# Minibinder design against an Acinetobacter acyl-CoA thioesterase

Target, acyl-CoA thioesterase from an unclassified Acinetobacter: MTTLTQDLIQLLSVVPKDQGYFLAQSKPLFGDHIFGGQLLAQSIISASYTCTLPLHSLHANFISAGHANQPVLFKVENLRDSHSFSTRQVTAIQHGKPIYMVMLSYMNNEMGME

Starting binder: MNLFKGFSSKYLISAIIAGGFSAYLAEDPEKAKKERKELIKEAKELAKDDPELQKIVDFAEKQAEKLAKEAEEAAKKGKKIKSITIKFLN

This is the structural model for those sequences.
Amino acid sequence: MTTLTQDLIQLLSVVPKDQGYFLAQSKPLFGDHIFGGQLLAQSIISASYTCTLPLHSLHANFISAGHANQPVLFKVENLRDSHSFSTRQVTAIQHGKPIYMVMLSYMNNEMGME
Amino acid sequence: MNLFKGFSSKYLISAIIAGGFSAYLAEDPEKAKKERKELIKEAKELAKDDPELQKIVDFAEKQAEKLAKEAEEAAKKGKKIKSITIKFLN
Repeated sequence: MTTLTQDLIQLLSVVPKDQGYFLAQSKPLFGDHIFGGQLLAQSIISASYTCTLPLHSLHANFISAGHANQPVLFKVENLRDSHSFSTRQVTAIQHGKPIYMVMLSYMNNEMGME
Repeated sequence: MNLFKGFSSKYLISAIIAGGFSAYLAEDPEKAKKERKELIKEAKELAKDDPELQKIVDFAEKQAEKLAKEAEEAAKKGKKIKSITIKFLN
């Protein structure tokens, strides 16, 4: 067993801060820049604190390269809540600038009965 | 024992998706492909005693391969991937 599993587990730990903000760490797993998979994982986890419906889909935009040795701030915005649908927008921020953004759509599994 | 803090399916699927996207978001695609394979192997080991988690890992592996193939296709057209869409089954 390698240390990769331990590193990935540590990267999935995000710390809630103010309302809608989450702080996450980075590791240089693929060099000095953050790989996009880290941001996907951390943004999904951050948004999961705000929504209990199952994740249905996401659309992510990679704005600029992030620095792998510095923390990432995630801002989660609640765009929609209903009985069967929820929508979140998560922005990843370093040095006051957005580096990544994702729109997350949540849908109750009971929608499959339609 | 303490390595598993009551993982939710969201944590594990996030880790598998991270591995699946590394092939086209990293500057070294071959290293990224190797790390994705190792990530999936570790996720399967984590899930070996949990049938529900095994289903989630299998689904995430399938999605990661689909996305890696889409990234390779875009690279043949000389395009860089700046956005992705993932649709989860259910």

All structures and binding outcomes described here were computed rather than measured.

## Y11D+S83T

Bearing Y11D+S83T, the binder was predicted to bind more strongly. In its first helix, Y11 had made no stable contact, whereas D11 lay against target I45. In its strand, T83 touched target N61 as the serine had. The pose also shifted, and neither substitution could be credited alone. This variant became the working design.

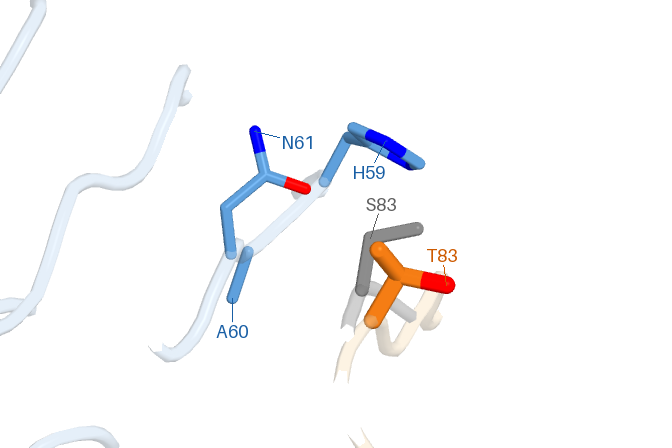
S83T beside target H59, A60 and N61, with the old side chain gray, the new one orange and target residues blue. Throughout, dashed lines are the polar contacts of just the one model drawn; only those that persist from model to model count as bonds in the text.

## S14V+F21I

Once S14V+F21I was introduced, the modelled interaction weakened. In the first helix, S14 had rested on target A41 and F21 on target G36 and G37. Neither replacement kept those contacts, perhaps because beta-branched side chains fit this helical face poorly.

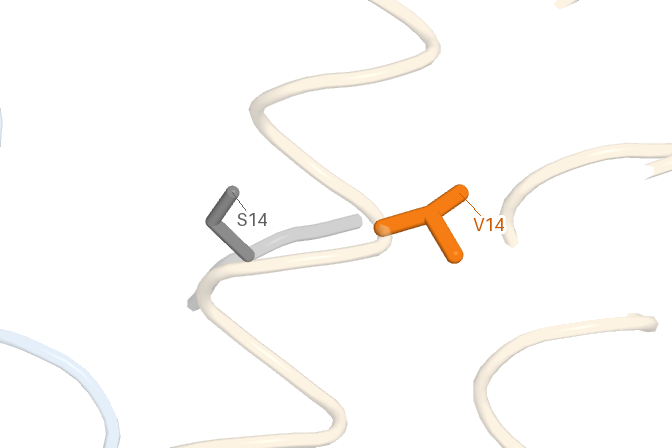
S14V, with the old binder overlaid on the new pose.

## S22I

With S22I, the binder was expected to grip the target worse. S22, in the first helix, had touched target F30, but isoleucine lost that contact as the pose shifted. The larger side chain may not have fitted there.

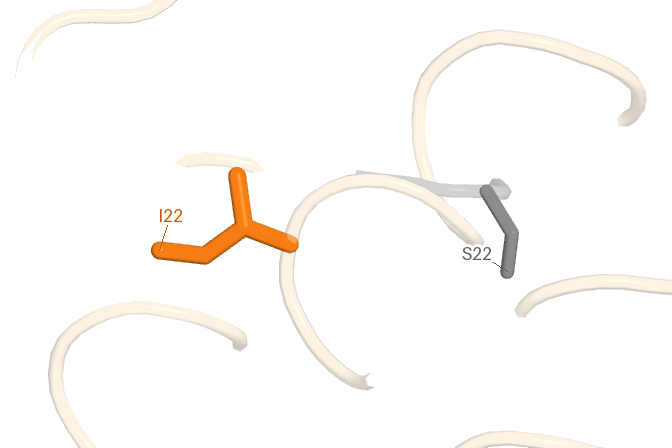
S22I, with the old binder overlaid on the new pose.

## Y24F

Bearing Y24F, the binder bound less strongly in the prediction. Neither ring at this first-helix position touched the target consistently, so the contacts did not explain the cost of removing the hydroxyl.

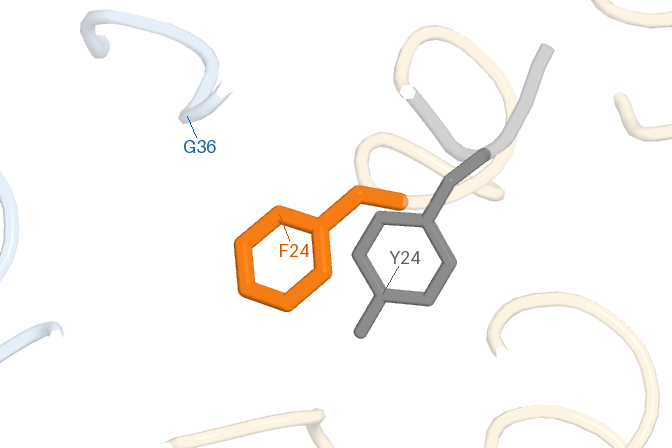
Y24F near target G36.

## K10Y+S22V

Once K10Y+S22V was introduced, the computed interaction weakened sharply. Binder K10 had lain against target S48 and hydrogen-bonded to the backbone of target C51, while binder S22 had met target F30. These contacts vanished and the pose moved, suggesting that the first helix had lost support at two separate points.

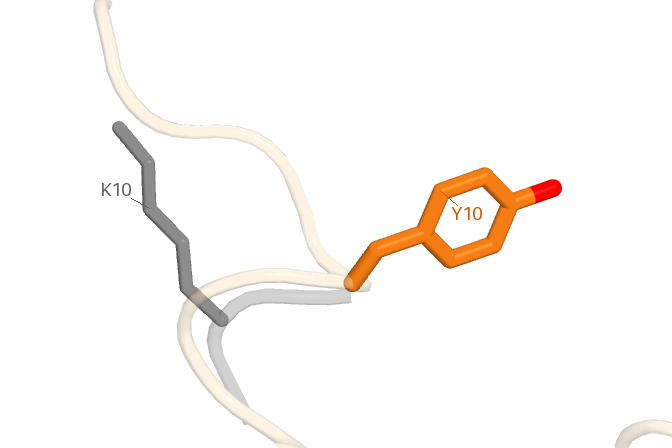
K10Y, with the old binder overlaid on the new pose.

## E42D+A43F

With E42D+A43F, the predicted grip improved. In the second helix, E42 had touched only target M1. The shorter D42 met target M1, T2 and T5, hydrogen-bonding to both threonines and the T2 backbone. Binder F43, like the alanine, made no lasting contact, though it may have contributed to the accompanying change of pose. Both substitutions were carried forward.

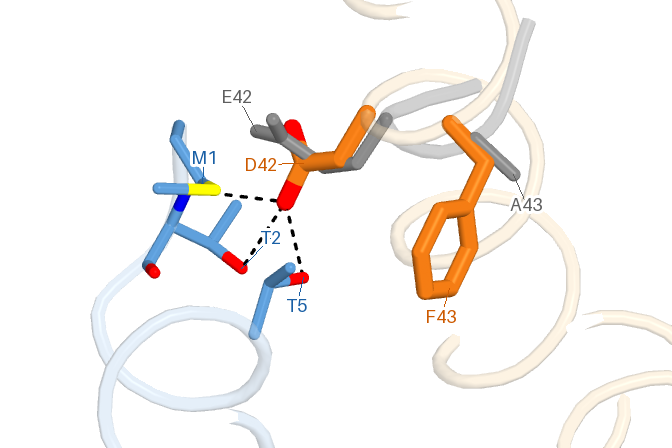
E42D+A43F near target M1, T2 and T5, with the old binder overlaid on the new pose.

## E35I+D42K

Bearing E35I+D42K, the binder was predicted to bind more strongly. In the second helix, E35 had only grazed target L4 and F30, whereas I35 settled against F30. Binder K31 gained a hydrogen bond to that residue's backbone, and binder I16 reached target F35. K42 gave up the aspartate's hydrogen bonds and merely brushed target T5, so better packing on the aromatic loop plausibly outweighed that loss. This became the working design.

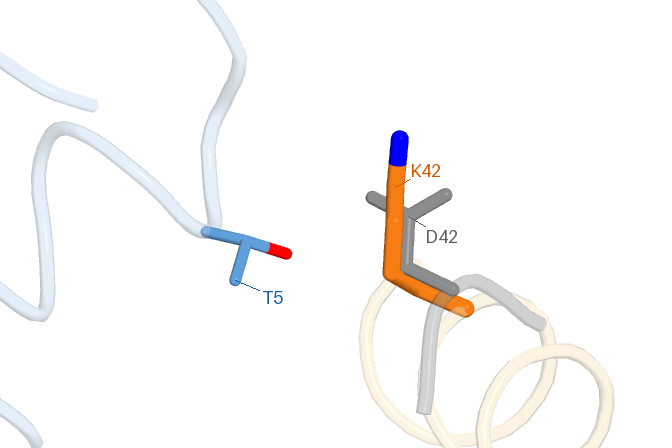
D42K near target T5, with the old binder overlaid on the new pose.

## F4H+G20S

Once F4H+G20S was introduced, the modelled interaction became much weaker. Binder F4, in a loop, had only skimmed target T5 and I9, and histidine made no stable contact. In the first helix, G20 had formed backbone hydrogen bonds with target G36 and G37, while S20 just grazed target F35 in a shifted pose. A side chain probably obstructed the close backbone approach, although G20S was not tested alone.

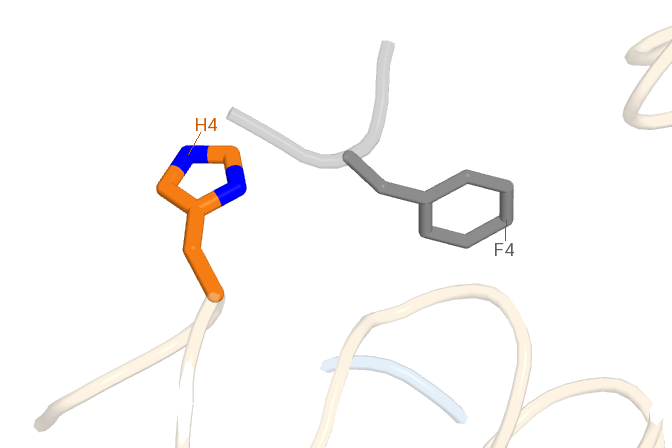
F4H, with the old binder overlaid on the new pose.

## L25A

With L25A, the binder was computed to grip worse. Neither residue at this first-helix position engaged the target, and a new contact between binder A15 and target L40 did not explain the decline. Leucine may have supported the binder's own fold.

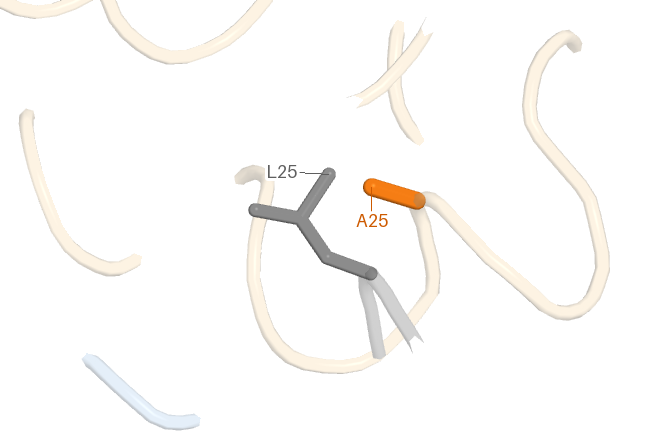
L25A in close-up.

## T85Y+I86A

Bearing T85Y+I86A, the binder was predicted to bind far less strongly. In the strand, T85 had hydrogen-bonded to target H59, while I86 had packed against target L40 and L58 and paired with the L58 backbone. The variant could not be placed reliably, leaving its contacts unknown. Alanine's small size and low strand propensity may have undermined the pairing, but the tyrosine could also have been responsible.

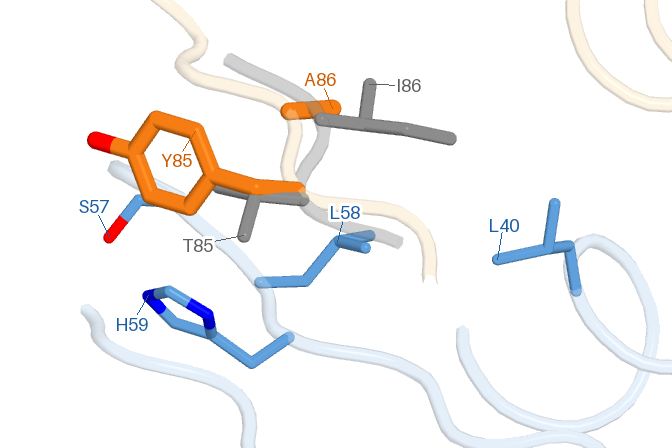
T85Y+I86A with target L40, S57, L58 and H59.

## K31E

Once K31E was introduced, the predicted interaction weakened greatly. K31, in the second helix, had both leaned on target F30 and hydrogen-bonded to its backbone. Glutamate did neither, probably because it is shorter and cannot donate a hydrogen bond to a carbonyl.

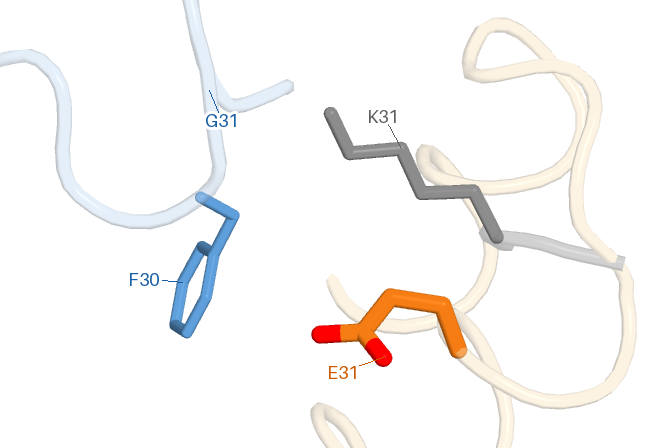
K31E beside target F30 and G31.

## I35L

With I35L, the modelled grip was far worse. Leucine kept the contact with target F30 and added target L4, but the pose shifted. Binder D11 lost target L55, and binder L12 lost target A41 and I44. Side-chain shape in the second helix apparently affected how the first helix sat.

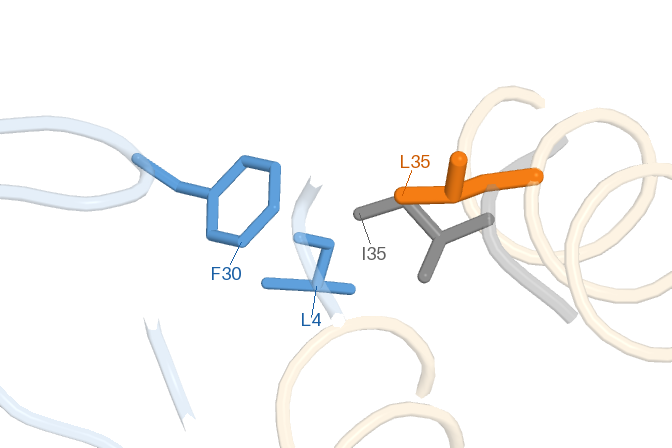
I35L near target L4 and F30, with the old binder overlaid on the new pose.

## I86V

Bearing I86V, the binder was expected to bind with about the same strength. Valine preserved the packing and backbone pairing with target L58 but no longer reached target L40, while binder F7 picked up target I45. A smaller beta-branched residue seemed sufficient for the strand. The working design retained I86.

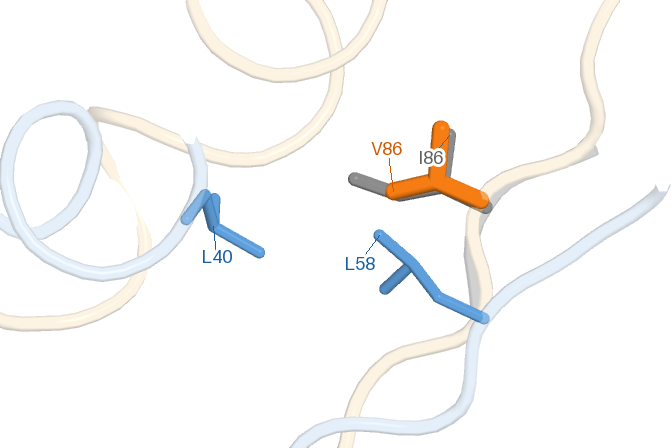
I86V beside target L40 and L58.

## Y24F

Once Y24F was introduced into the current working design, the computed interaction strengthened. By now Y24 was hydrogen-bonding to the backbone of target H33, and phenylalanine exchanged that bond for packing against target F30, H33 and F35. The same substitution had hurt earlier, so the intervening changes had probably brought the ring within reach of this loop. F24 was carried forward.

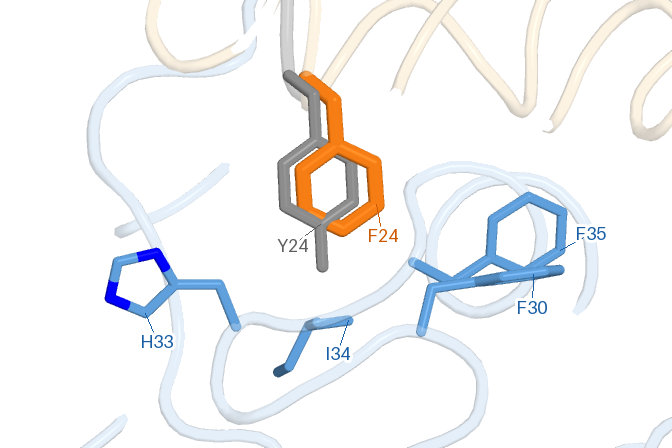
Y24F with target F30, H33, I34 and F35.

## D11Y+K42D

With D11Y+K42D, the binder was predicted to grip much worse. Y11 kept the contact with target L55 and added a hydrogen bond to its backbone. D42 traded lysine's bond to the target M1 backbone for bonds to target T2 and T5. However, binder L12 lost target L12, and binder I16 lost target F35 and G37. The added polar bonds apparently did not repay that lost packing.

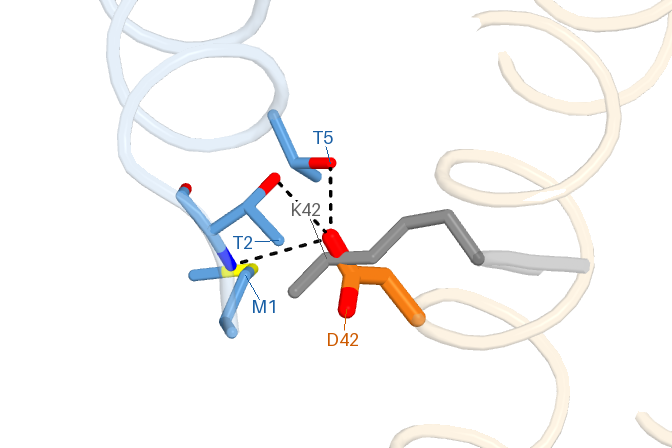
K42D with target M1, T2 and T5.

## S14P+K42D

Bearing S14P+K42D, the binder bound less strongly in the model. Neither S14 nor P14 held a target contact at this stage, and D42 bonded to target T2 in place of lysine's bond to M1. Binder L12 and I16 lost some packing, and binder G20 lost its bond to target G36. Proline may have distorted the first helix, though its effect was not isolated.

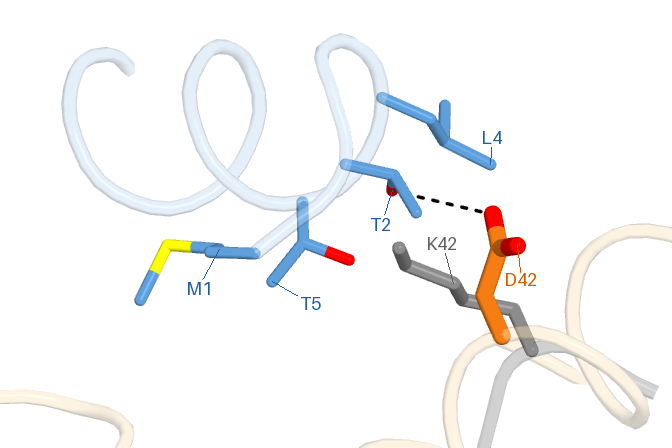
K42D with target M1, T2, L4 and T5.

## G20A+L25A

Once G20A+L25A was introduced, the predicted interaction weakened severely. A20 lost glycine's backbone bonds to target G36 and G37, and binder position 25 remained out of contact. The pose moved, taking binder L12 off target A41 and I44. L25A alone had cost less in an earlier working design, which suggested that even a methyl group at position 20 was disruptive.

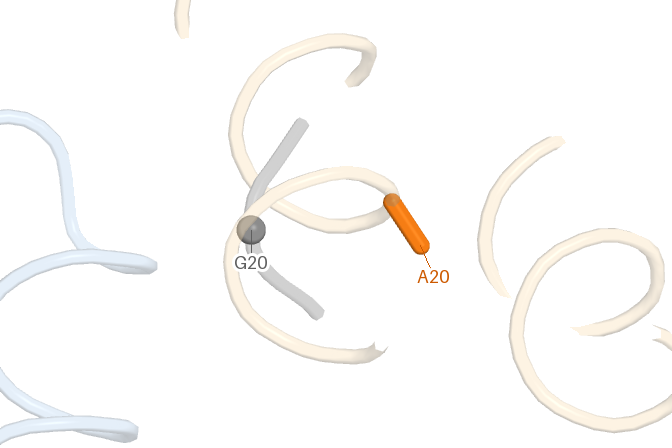
G20A, with the old binder overlaid on the new pose.

## Y11D+Y24F+E35I+E42K+A43F+S83T

The best design combined these substitutions. It had a confidently modelled interface and was predicted to bind far more strongly than the starting binder.

Final binder: MNLFKGFSSKDLISAIIAGGFSAFLAEDPEKAKKIRKELIKKFKELAKDDPELQKIVDFAEKQAEKLAKEAEEAAKKGKKIKTITIKFLN

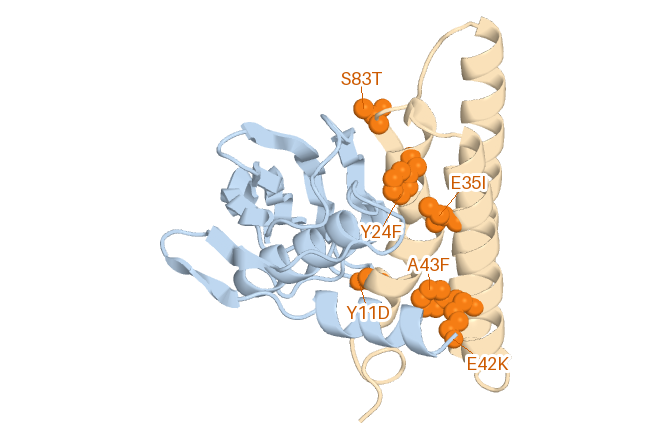
The final complex, with the target pale blue, the binder pale orange and side chains that differ from the start as orange spheres.

The predictions favored a binder strand, spanning K82 to F88, paired with the target backbone from H56 to F62. On the binder side, I84 and F88 supplied hydrophobic packing, T85 bonded to target H59, and position 86 accepted isoleucine or valine. In the first helix, they favored glycine at 20 against target G36 and G37, with aliphatic L12 and I16 covering the surface around target A41.

The target loop bearing F30, H33 and F35 was best matched by binder phenylalanine at 24, lysine at 31 and isoleucine at 35, although the phenylalanine helped only in the later setting. Binder D11, K42, F43 and T83 each arrived with another substitution, so their individual value remained uncertain.

The predictions disfavored glutamate at binder position 31, leucine at 35 and alanine at 25. They also went against variants that put a side chain at 20, placed beta-branched residues at 14, 21 or 22, introduced proline at 14, combined T85Y+I86A, or gained hydrogen bonds at the expense of first-helix packing.